# Reading a Nanobody Interface on a Ferredoxin-like Protein

The target is a ferredoxin-like protein from Cyanobacteriota.

Target sequence: MSNITQPSNFPIIDQPSSSRCVRVCQNRTCKKQGAAKVFAAFTALPIPDVTVTASSCLGQCGNGPMVLVLPDMVWYSGVKPHEVSLLIENHLLGGQRVKQMLYYRFHPQK

Starting nanobody, numbered sequentially along the chain: QVQLVESGGGLVQPGGSLRLSCAASGFTIDDASVGWYRQAPGKQRELVARFAAYVPSYYADSVKGRFTISGDNAKNTVYLQMNSLKPEDTAVYYCNAQVAGEEYFGGAEDYWGQGTQVTVSS

Computed backbone of the complex, before any changes:
């Protein structure tokens, strides 16, 4: 989360200074499934070296809310707002994917 | 149109309390993250606390245990309860909201209030 140094109507300081990105789908279908709440949850907690961005639909919105972690190329599906803390703590801060939340189509498990 | 209106600032003695309010319109706080920042003269603006409905709130180390952020969906308002105030808490306090944009080309939109002065002085 960027620090803003000037009062009222500050510009968004979203520079490519972070090495990682979390994209949260905000397509209409994903929003009906709670994607705005998921986005809000990600932006509520500071995450070092991570930029959180809204994203258009990538063709997977029927399984939303969809979250894509870059550069890892890890897809999460059906993300609930209360589950965001788990993704932040385990994956983004701890380096461990949350296996039970992985999108099965792109991350099949045996 | 998104608007944020802060209130509740004022002059208070050390050890006192104030409750700041950030009344939001143009979006529901249930779908956003809302934070309080402060800026003292000659210092950079700093994040004090941040709220979103479904995750634990964030607090800067300097205010943990003294300040509590909360939301009231019925009033679409986020509060900052400030207890055990110190002269170092003197600053202009700004409400900020991050609201997801539209599904195409929608980035995060930052919205700021005009600020409310808090002065802690004997």
């Amino acid at each position: 989360m960027s620090n803003i140094t000037q009062p009222s109507n500050f510009p968004i300081i979203d520079q490519p200074s972070s090495s990682r990105c979390v994209r949260v789908c905000q397509n209409r279908t994903c929003k009906k499934q709670g994607a705005a709440k998921v986005f809000a949850a990600f932006t509520a907690l500071p995450i070092p070296d991570v930029t959180v961005t809204a994203s258009s639909c990538l063709g997977q919105c029927g399984n939303g809310p969809m979250v894509l972690v870059l550069p890892d190329m890890v897809w999460y599906s059906g993300v609930k707002p209360h589950e965001v803390s788990l993704l932040i703590e385990n994956h983004l801060l701890g380096g461990q994917r949350v296996k039970q939340m992985l999108y099965y189509r792109f991350h099949p498990q045996k | 149109q998104v608007q944020l209106v802060e209130s509740g600032g004022g002059l208070v003695q050390p050890g006192g309390s104030l409750r700041l309010s950030c009344a939001a319109s143009g979006f529901t706080i249930d779908d956003a993250s809302v934070g309080w920042y402060r800026q003292a003269p000659g210092k950079q603006r700093e994040l004090v606390a941040r709220f979103a409905a479904y995750v634990p709130s964030y607090y800067a180390d300097s205010v943990k245990g003294r300040f509590t952020i909360s939301g009231d969906n019925a009033k679409n308002t986020v509060y900052l309860q400030m207890n055990s105030l110190k002269p170092e808490d003197t600053a202009v306090y700004y409400c900020n909201a991050q609201v997801a944009g539209e599904e195409y080309f929608g980035g995060a939109e930052d919205y700021w209030g005009q600020g409310t002065q808090v002065t802690v002085s004997s």

Every structure and every effect on binding described here is computed; none has been measured in an experiment.

## The CDR3 loop beside Ala54 and Ser55

What happens when two residues of the binder's CDR3 loop change together, Phe105 to Tyr and Ala108 to Pro? This double mutant is predicted to bind better than the starting design, so both swaps are carried forward into the parent sequence. Phe105 has no lasting contact with the target, whereas Tyr105 rests against the target's Ser55. Residue 108 keeps its contact with Phe39 and, as proline, also reaches Thr43. The added contacts may help, but the whole pose shifts and a few contacts elsewhere disappear, so neither swap can claim the gain.

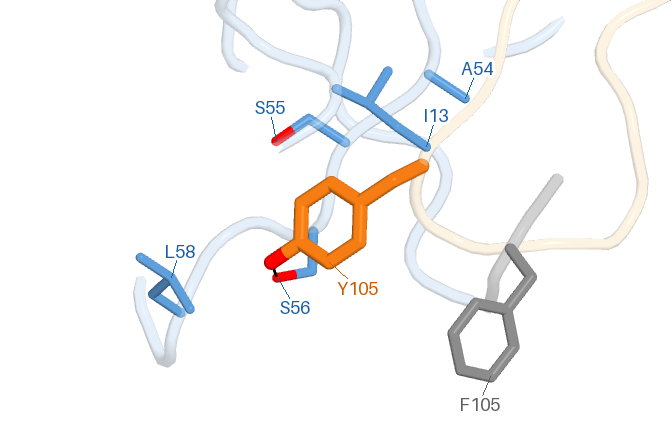
Phe105 to Tyr, with the old side chain in gray, the new one in orange and target residues including Ala54, Ser55 and Ser56 in blue. Here and below, any dashes link polar atoms that lie close in one sampled model; the text counts only contacts that most of the models share.

Next to Tyr105 sits Gly106, which has no side chain. How does the loop take Gly106 to Asp? Computed binding goes down, and the parent sequence stays as it is. In the parent, the backbone of Gly106 hydrogen-bonds with the backbone of the target's Ala54. In the mutant that bond is gone, and Asp106 finds no stable partner in its place. A likely reason is that this spot has little room for a side chain.

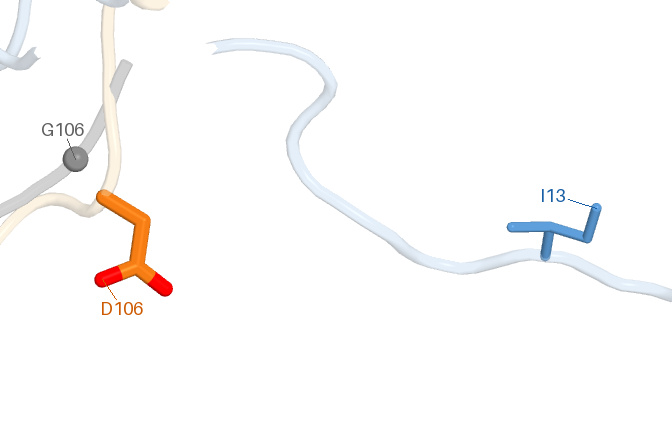
Gly106 to Asp, with the target's Ile13 drawn.

## CDR1 and CDR2 beside the Lys37 helix

Asp31 in CDR1 and Tyr54 in CDR2 both face the target helix that carries Lys37. Can they become nonpolar, Asp31 to Met and Tyr54 to Leu? The pair is expected to reduce affinity severely, and neither swap is kept. In the parent, Asp31 forms a salt bridge with Lys37 and lies against Ala36, while Tyr54 covers Lys37 and Pro81. The mutant yields no trustworthy arrangement, so there are no new contacts to compare. Losing a negative charge and an aromatic ring beside a lysine may hurt, but the pair doesn't show which loss matters.

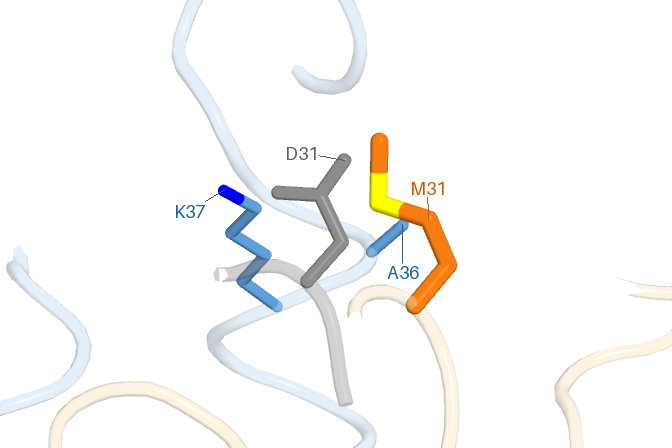
Asp31 to Met, with the target's Ala36 and Lys37.

What if Asp31 changes alone, this time to Ala? Computed binding hardly moves, and the parent sequence is retained. The salt bridge to Lys37 disappears, leaving Ala31 with only light contact with Ala36, Lys37 and Ala40. The prediction therefore doesn't treat this salt bridge as essential, perhaps because Asp30 next door also pairs its charge with Lys37.

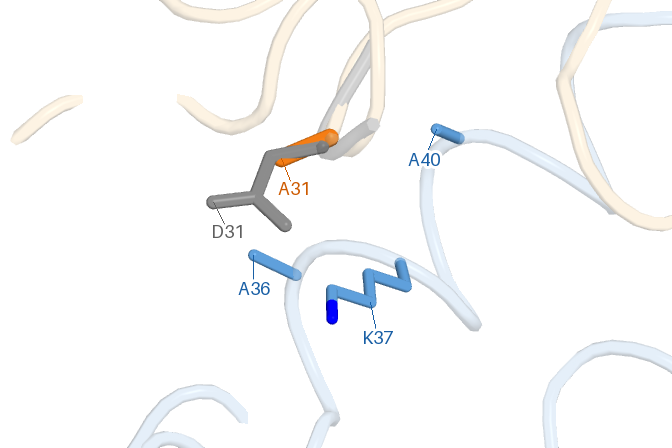
Asp31 to Ala, beside the target's Ala36, Lys37 and Ala40.

## Where CDR2 and CDR3 share the surface

Now one acidic residue enters each loop: Pro56 to Glu in CDR2 and Tyr105 to Asp in CDR3. Does the added charge matter? The mutant is computed to be about as favorable as its parent, so neither swap is adopted. Glu56, like Pro56, only grazes Leu45. Asp105 gives up tyrosine's contact with Ser55 but gains a salt bridge with the target's Arg23, and its backbone bonds with that of Ala54. The new pairing of opposite charges may make up for the lost ring.

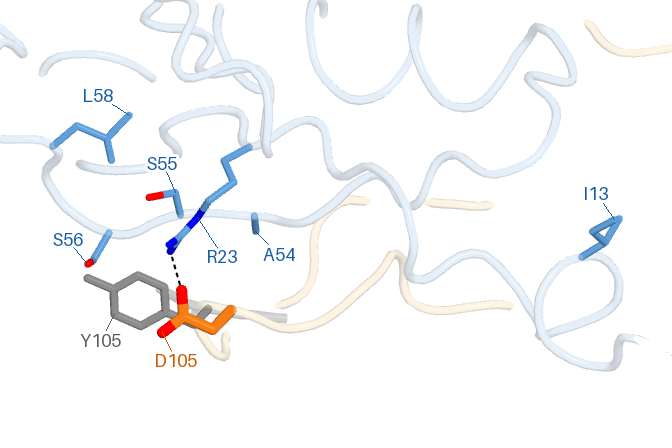
Tyr105 to Asp, among target residues including Arg23, Ala54 and Ser55.

Can the same CDR3 position take a branched, nonpolar side chain? Here Tyr105 to Ile comes together with Gly107 to Thr. The combination is predicted to impair binding and is dropped. Ile105 touches Ser56 where Tyr105 touched Ser55, and residue 107 makes only faint contacts before and after. Isoleucine has neither tyrosine's ring and hydroxyl nor aspartate's charge, which may count against it, though Gly107 to Thr could share the blame.

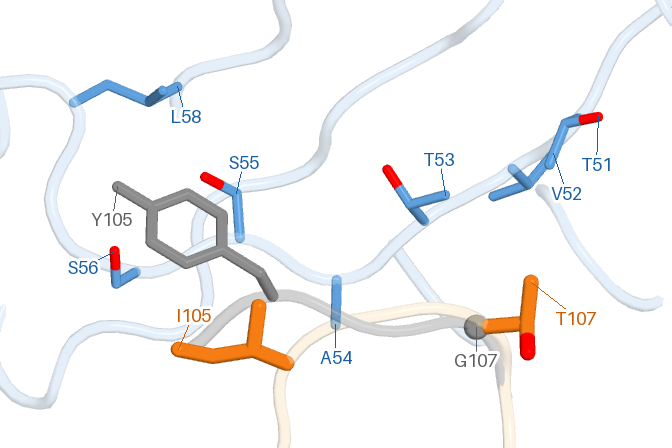
Tyr105 to Ile and Gly107 to Thr, near the target's Val52, Thr53, Ser55 and Ser56.

Phe51 to Glu in CDR2 and Tyr104 to Asp in CDR3 again bring in two acids. What do they do? The predicted affinity stays about level, and the parent sequence is unchanged. Residue 51 brushes Ala44 either way. Tyr104 lies against Ser56, and its backbone bonds with that of Ser55; Asp104 instead hydrogen-bonds to Ser56, including its backbone. A small, polar acid plausibly suits a serine as well as tyrosine does.

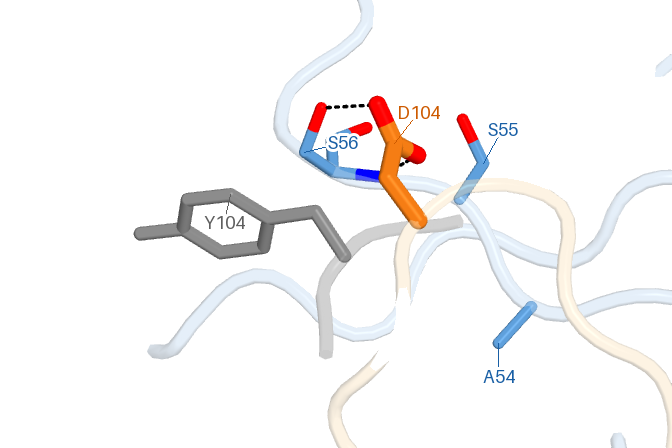
Tyr104 to Asp, facing the target's Ala54, Ser55 and Ser56.

Pro56 has so far been changed only to glutamate. What does a large aromatic do there, Pro56 to Tyr, on its own? It is expected to reduce affinity drastically, and proline stays. Pro56 makes only slight contact with Leu45 and Ser85, so little is lost by removing it. The mutant gives no reliable pose, so the cause can't be seen directly, but the size of tyrosine may be the problem.

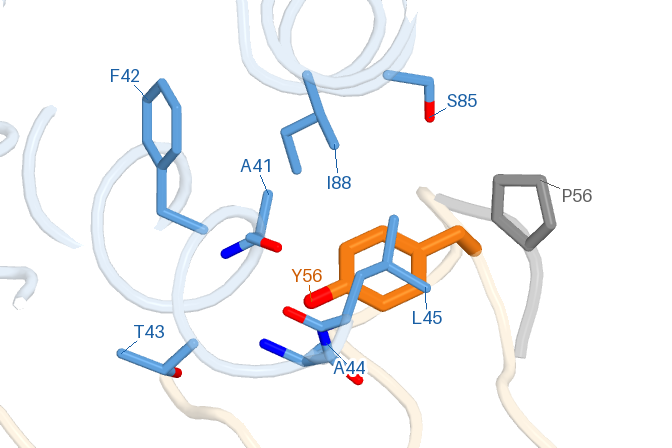
Pro56 to Tyr, near target residues including Ala44, Leu45 and Ser85.

Consider a smaller change in CDR1, Ser33 to Ala, paired with Pro56 to Glu. Is a single hydroxyl worth keeping? The mutant is predicted to bind worse, and both swaps are set aside. Ser33 hydrogen-bonds to the target's Thr43 and sits against Thr43 and Ala44. Ala33 keeps the packing but can't make that bond. The lost bond is a reasonable suspect, since Glu56 also appears in a pair that holds level, but no mutant tests Ser33 alone.

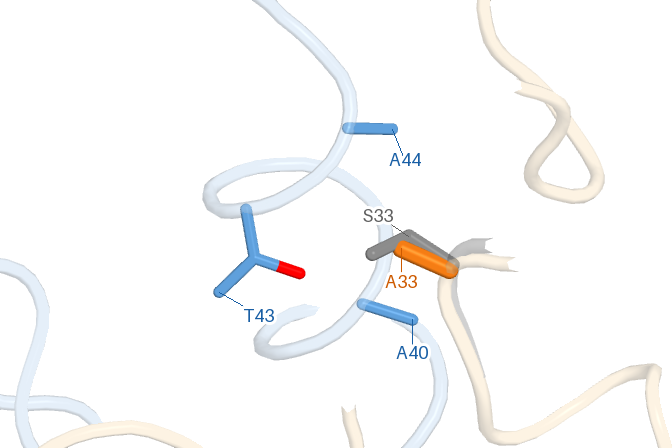
Ser33 to Ala, with the target's Ala40, Thr43 and Ala44.

Back in CDR3, what if bulk moves along the loop, with Tyr104 to Ser and Gly106 to Phe? This pair is computed to be unfavorable, and the parent sequence stands. Ser104 loses both the backbone bond with Ser55 and the contact with Ser56. Phe106 loses the backbone bond with Ala54 and only skims Thr53. As with Asp106, a side chain at 106 may fit poorly, but the loss of Tyr104 may contribute too.

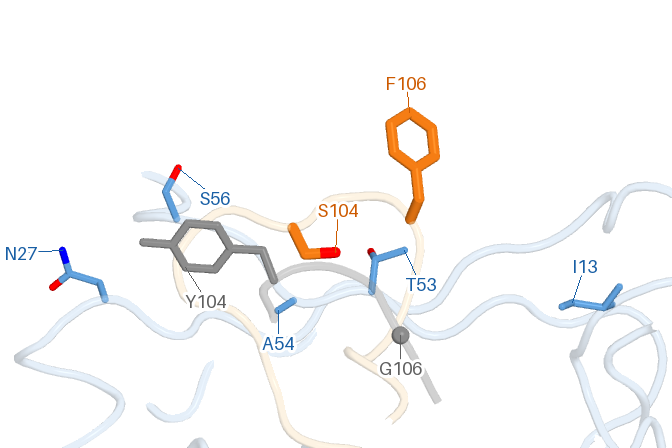
Tyr104 to Ser and Gly106 to Phe, near the target's Asn27, Thr53, Ala54 and Ser56.

CDR2 can be enlarged at two points at once, Ala52 to Leu and Pro56 to Trp. Does more nonpolar surface help? Computed binding drops steeply, and neither swap is retained. In the parent, Ala52 lightly meets Ala40, Ala41 and Ala44, while Pro56 grazes Leu45 and Ser85. The mutant has no dependable pose. Crowding is a fair guess, and it agrees with the result for Tyr56, but the role of Leu52 remains open.

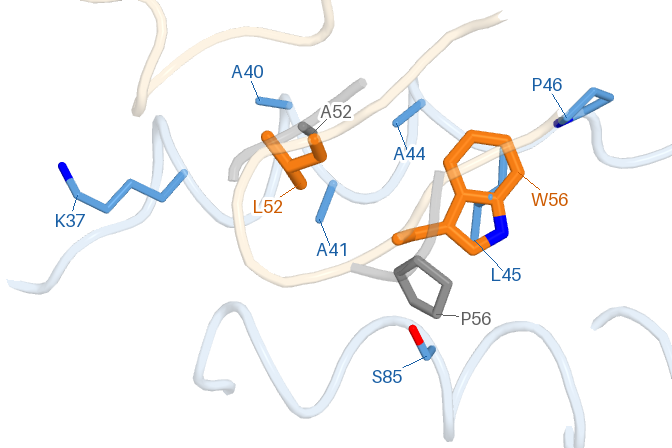
Ala52 to Leu and Pro56 to Trp, beside target residues including Ala40, Ala41, Ala44 and Leu45.

## The first half of CDR3 and its neighbors

Gly101 sits early in CDR3 and makes no lasting contact in the parent. What does a rigid residue do there, Gly101 to Pro? It is predicted to improve binding greatly, and as a lone swap it earns the credit. Pro101 joins the parent sequence. It rests against the target's Ala54, and Tyr105 now hydrogen-bonds to Asn27 and touches Ala54 as well. Proline's nonpolar ring probably suits the small, nonpolar alanine.

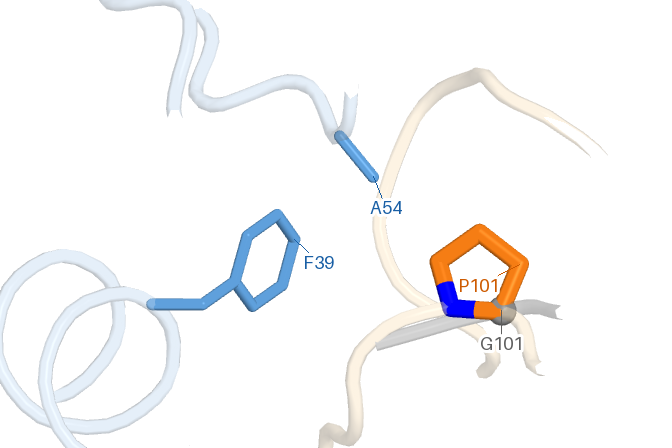
Gly101 to Pro, with the target's Phe39 and Ala54.

Two quiet CDR2 positions change next, Phe51 to Leu and Ser57 to Ala. Do they matter? The mutant is expected to reduce affinity, so both original residues remain. The contacts don't explain why: residue 51 only brushes Ala44 before and after, residue 57 has no stable contact in either case, and Ala52 and Tyr54 even pick up contacts with Ala40 and His82.

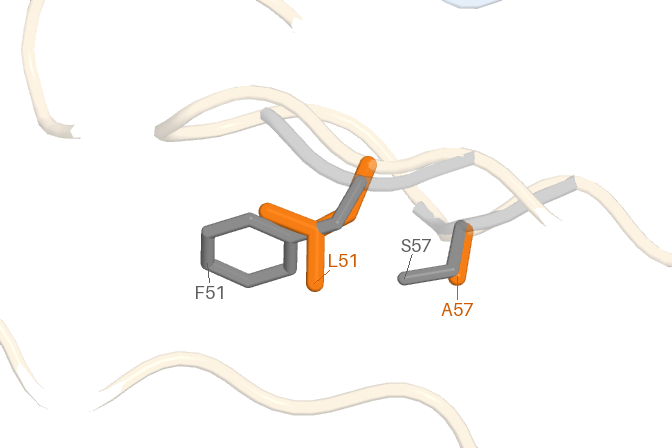
Phe51 to Leu and Ser57 to Ala, with no target residue close enough to be drawn.

Glu103 in CDR3 has no settled contact in the current parent. Does shortening it, Glu103 to Asp, change anything? Computed binding is essentially unchanged, and glutamate stays. Asp103 has no settled contact either. The charge is the same and the target isn't engaged, so a neutral result is unsurprising.

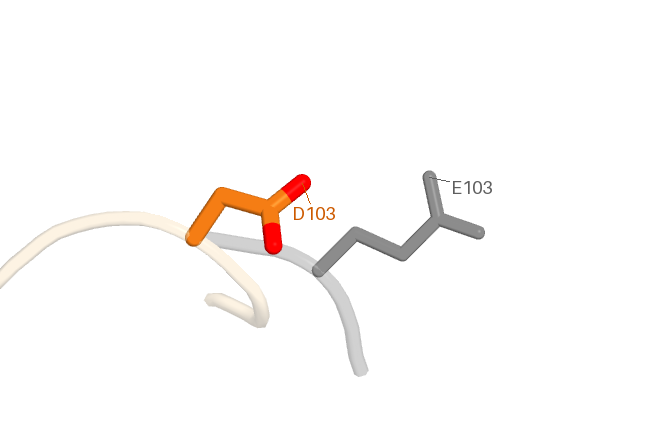
Glu103 to Asp, with no target residue close enough to be drawn.

Would a long, positively charged side chain also work at position 101, Pro101 to Arg? It is computed to be strongly unfavorable, and proline is kept. The contact with Ala54 is lost, Arg101 lies loosely near the target's Lys31, and Tyr105 trades its hydrogen bond to Asn27 for contact with Gln26. Two positive charges close together probably repel.

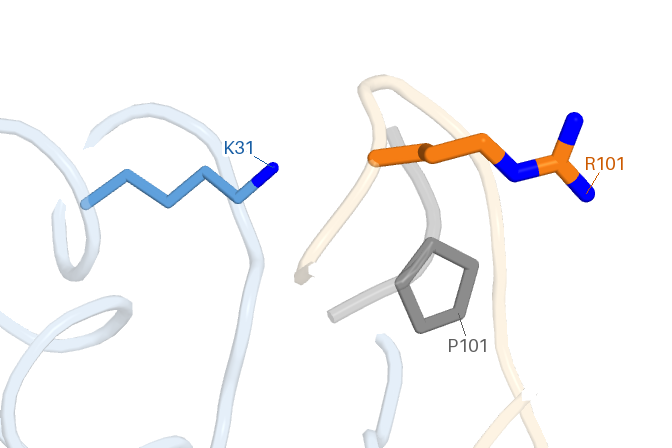
Pro101 to Arg, near the target's Lys31.

At the two ends of CDR3, Gln98 to Leu is combined with Asp110 to Glu. How does the pair fare? It is predicted to bind better, and both swaps enter the parent sequence. Residue 98 sits against Thr43 before and after, while residue 110 has no stable contact in either form. Leucine may suit threonine's methyl group better than polar glutamine does, but the contacts barely distinguish the two designs, and the pair can't be separated.

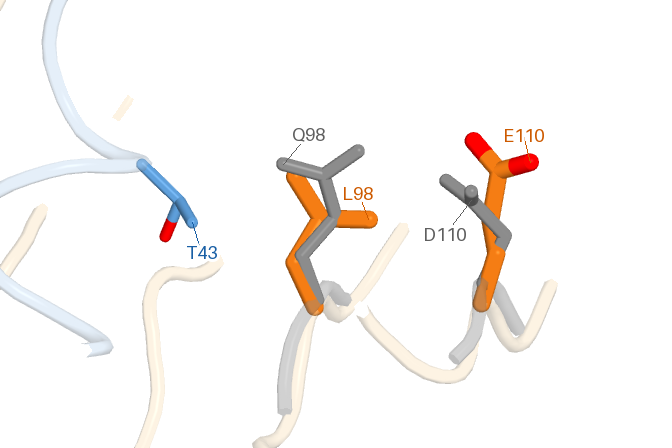
Gln98 to Leu, with the target's Thr43.

Finally, Arg50 to His in CDR2 is joined by Gly106 to Tyr in CDR3. Can the interface absorb both? Predicted affinity falls sharply, and both swaps are rejected. His50 has a weaker hold on Ala44 than Arg50 does. Tyr106 keeps the backbone bond with Ala54, so losing that bond can't be what harms this mutant. A bulky side chain at 106 may again be at fault, though His50 is just as open to suspicion.

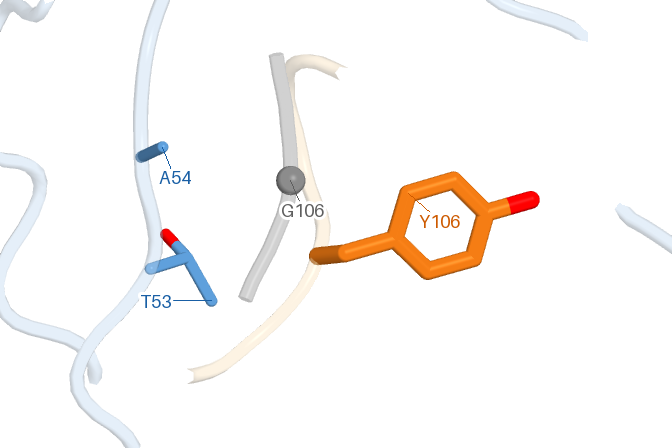
Gly106 to Tyr, with the target's Thr53 and Ala54.

The best design is therefore the parent sequence carrying Gln98 to Leu, Gly101 to Pro, Phe105 to Tyr, Ala108 to Pro and Asp110 to Glu. It is predicted to bind far better than the starting design.

Best nanobody sequence: QVQLVESGGGLVQPGGSLRLSCAASGFTIDDASVGWYRQAPGKQRELVARFAAYVPSYYADSVKGRFTISGDNAKNTVYLQMNSLKPEDTAVYYCNALVAPEEYYGGPEEYWGQGTQVTVSS

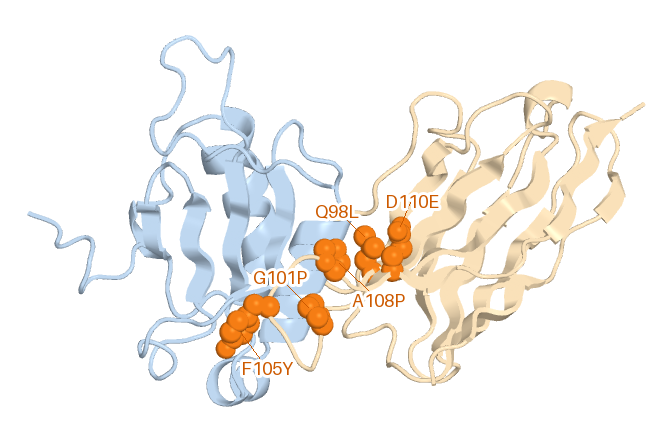
The whole complex, with the target in pale blue, the binder in pale orange and the side chains that differ from the start as orange spheres.

## What this target wants from a binder

The predictions most clearly favor proline at 101, where a compact nonpolar side chain meets Ala54 and a positive charge near Lys31 is best avoided. Tyrosine serves well at 105, touching Ala54, Ser55 and Ser56 and bonding to Asn27. Aspartate there holds level in a pair, while isoleucine appears in a weaker one.

Glycine is the safest choice at 106: all three replacements do worse, though two of them come with other swaps. At 56, proline is preferred over large aromatics, while glutamate appears tolerable.

Around the helices, Ser33 probably earns its place by bonding to Thr43, and Leu98 may help by lying against the same residue. Near Lys37, negative charge and an aromatic ring look suitable at Asp30 and Tyr54, but Asp31 can become alanine at little predicted cost. Arg50 and Phe51 are best left alone until each is tested singly.

The broader lesson is to match small target residues such as Ala54 with compact nonpolar groups, to place acids near lysines, and to avoid adding bulk where the loops already sit close.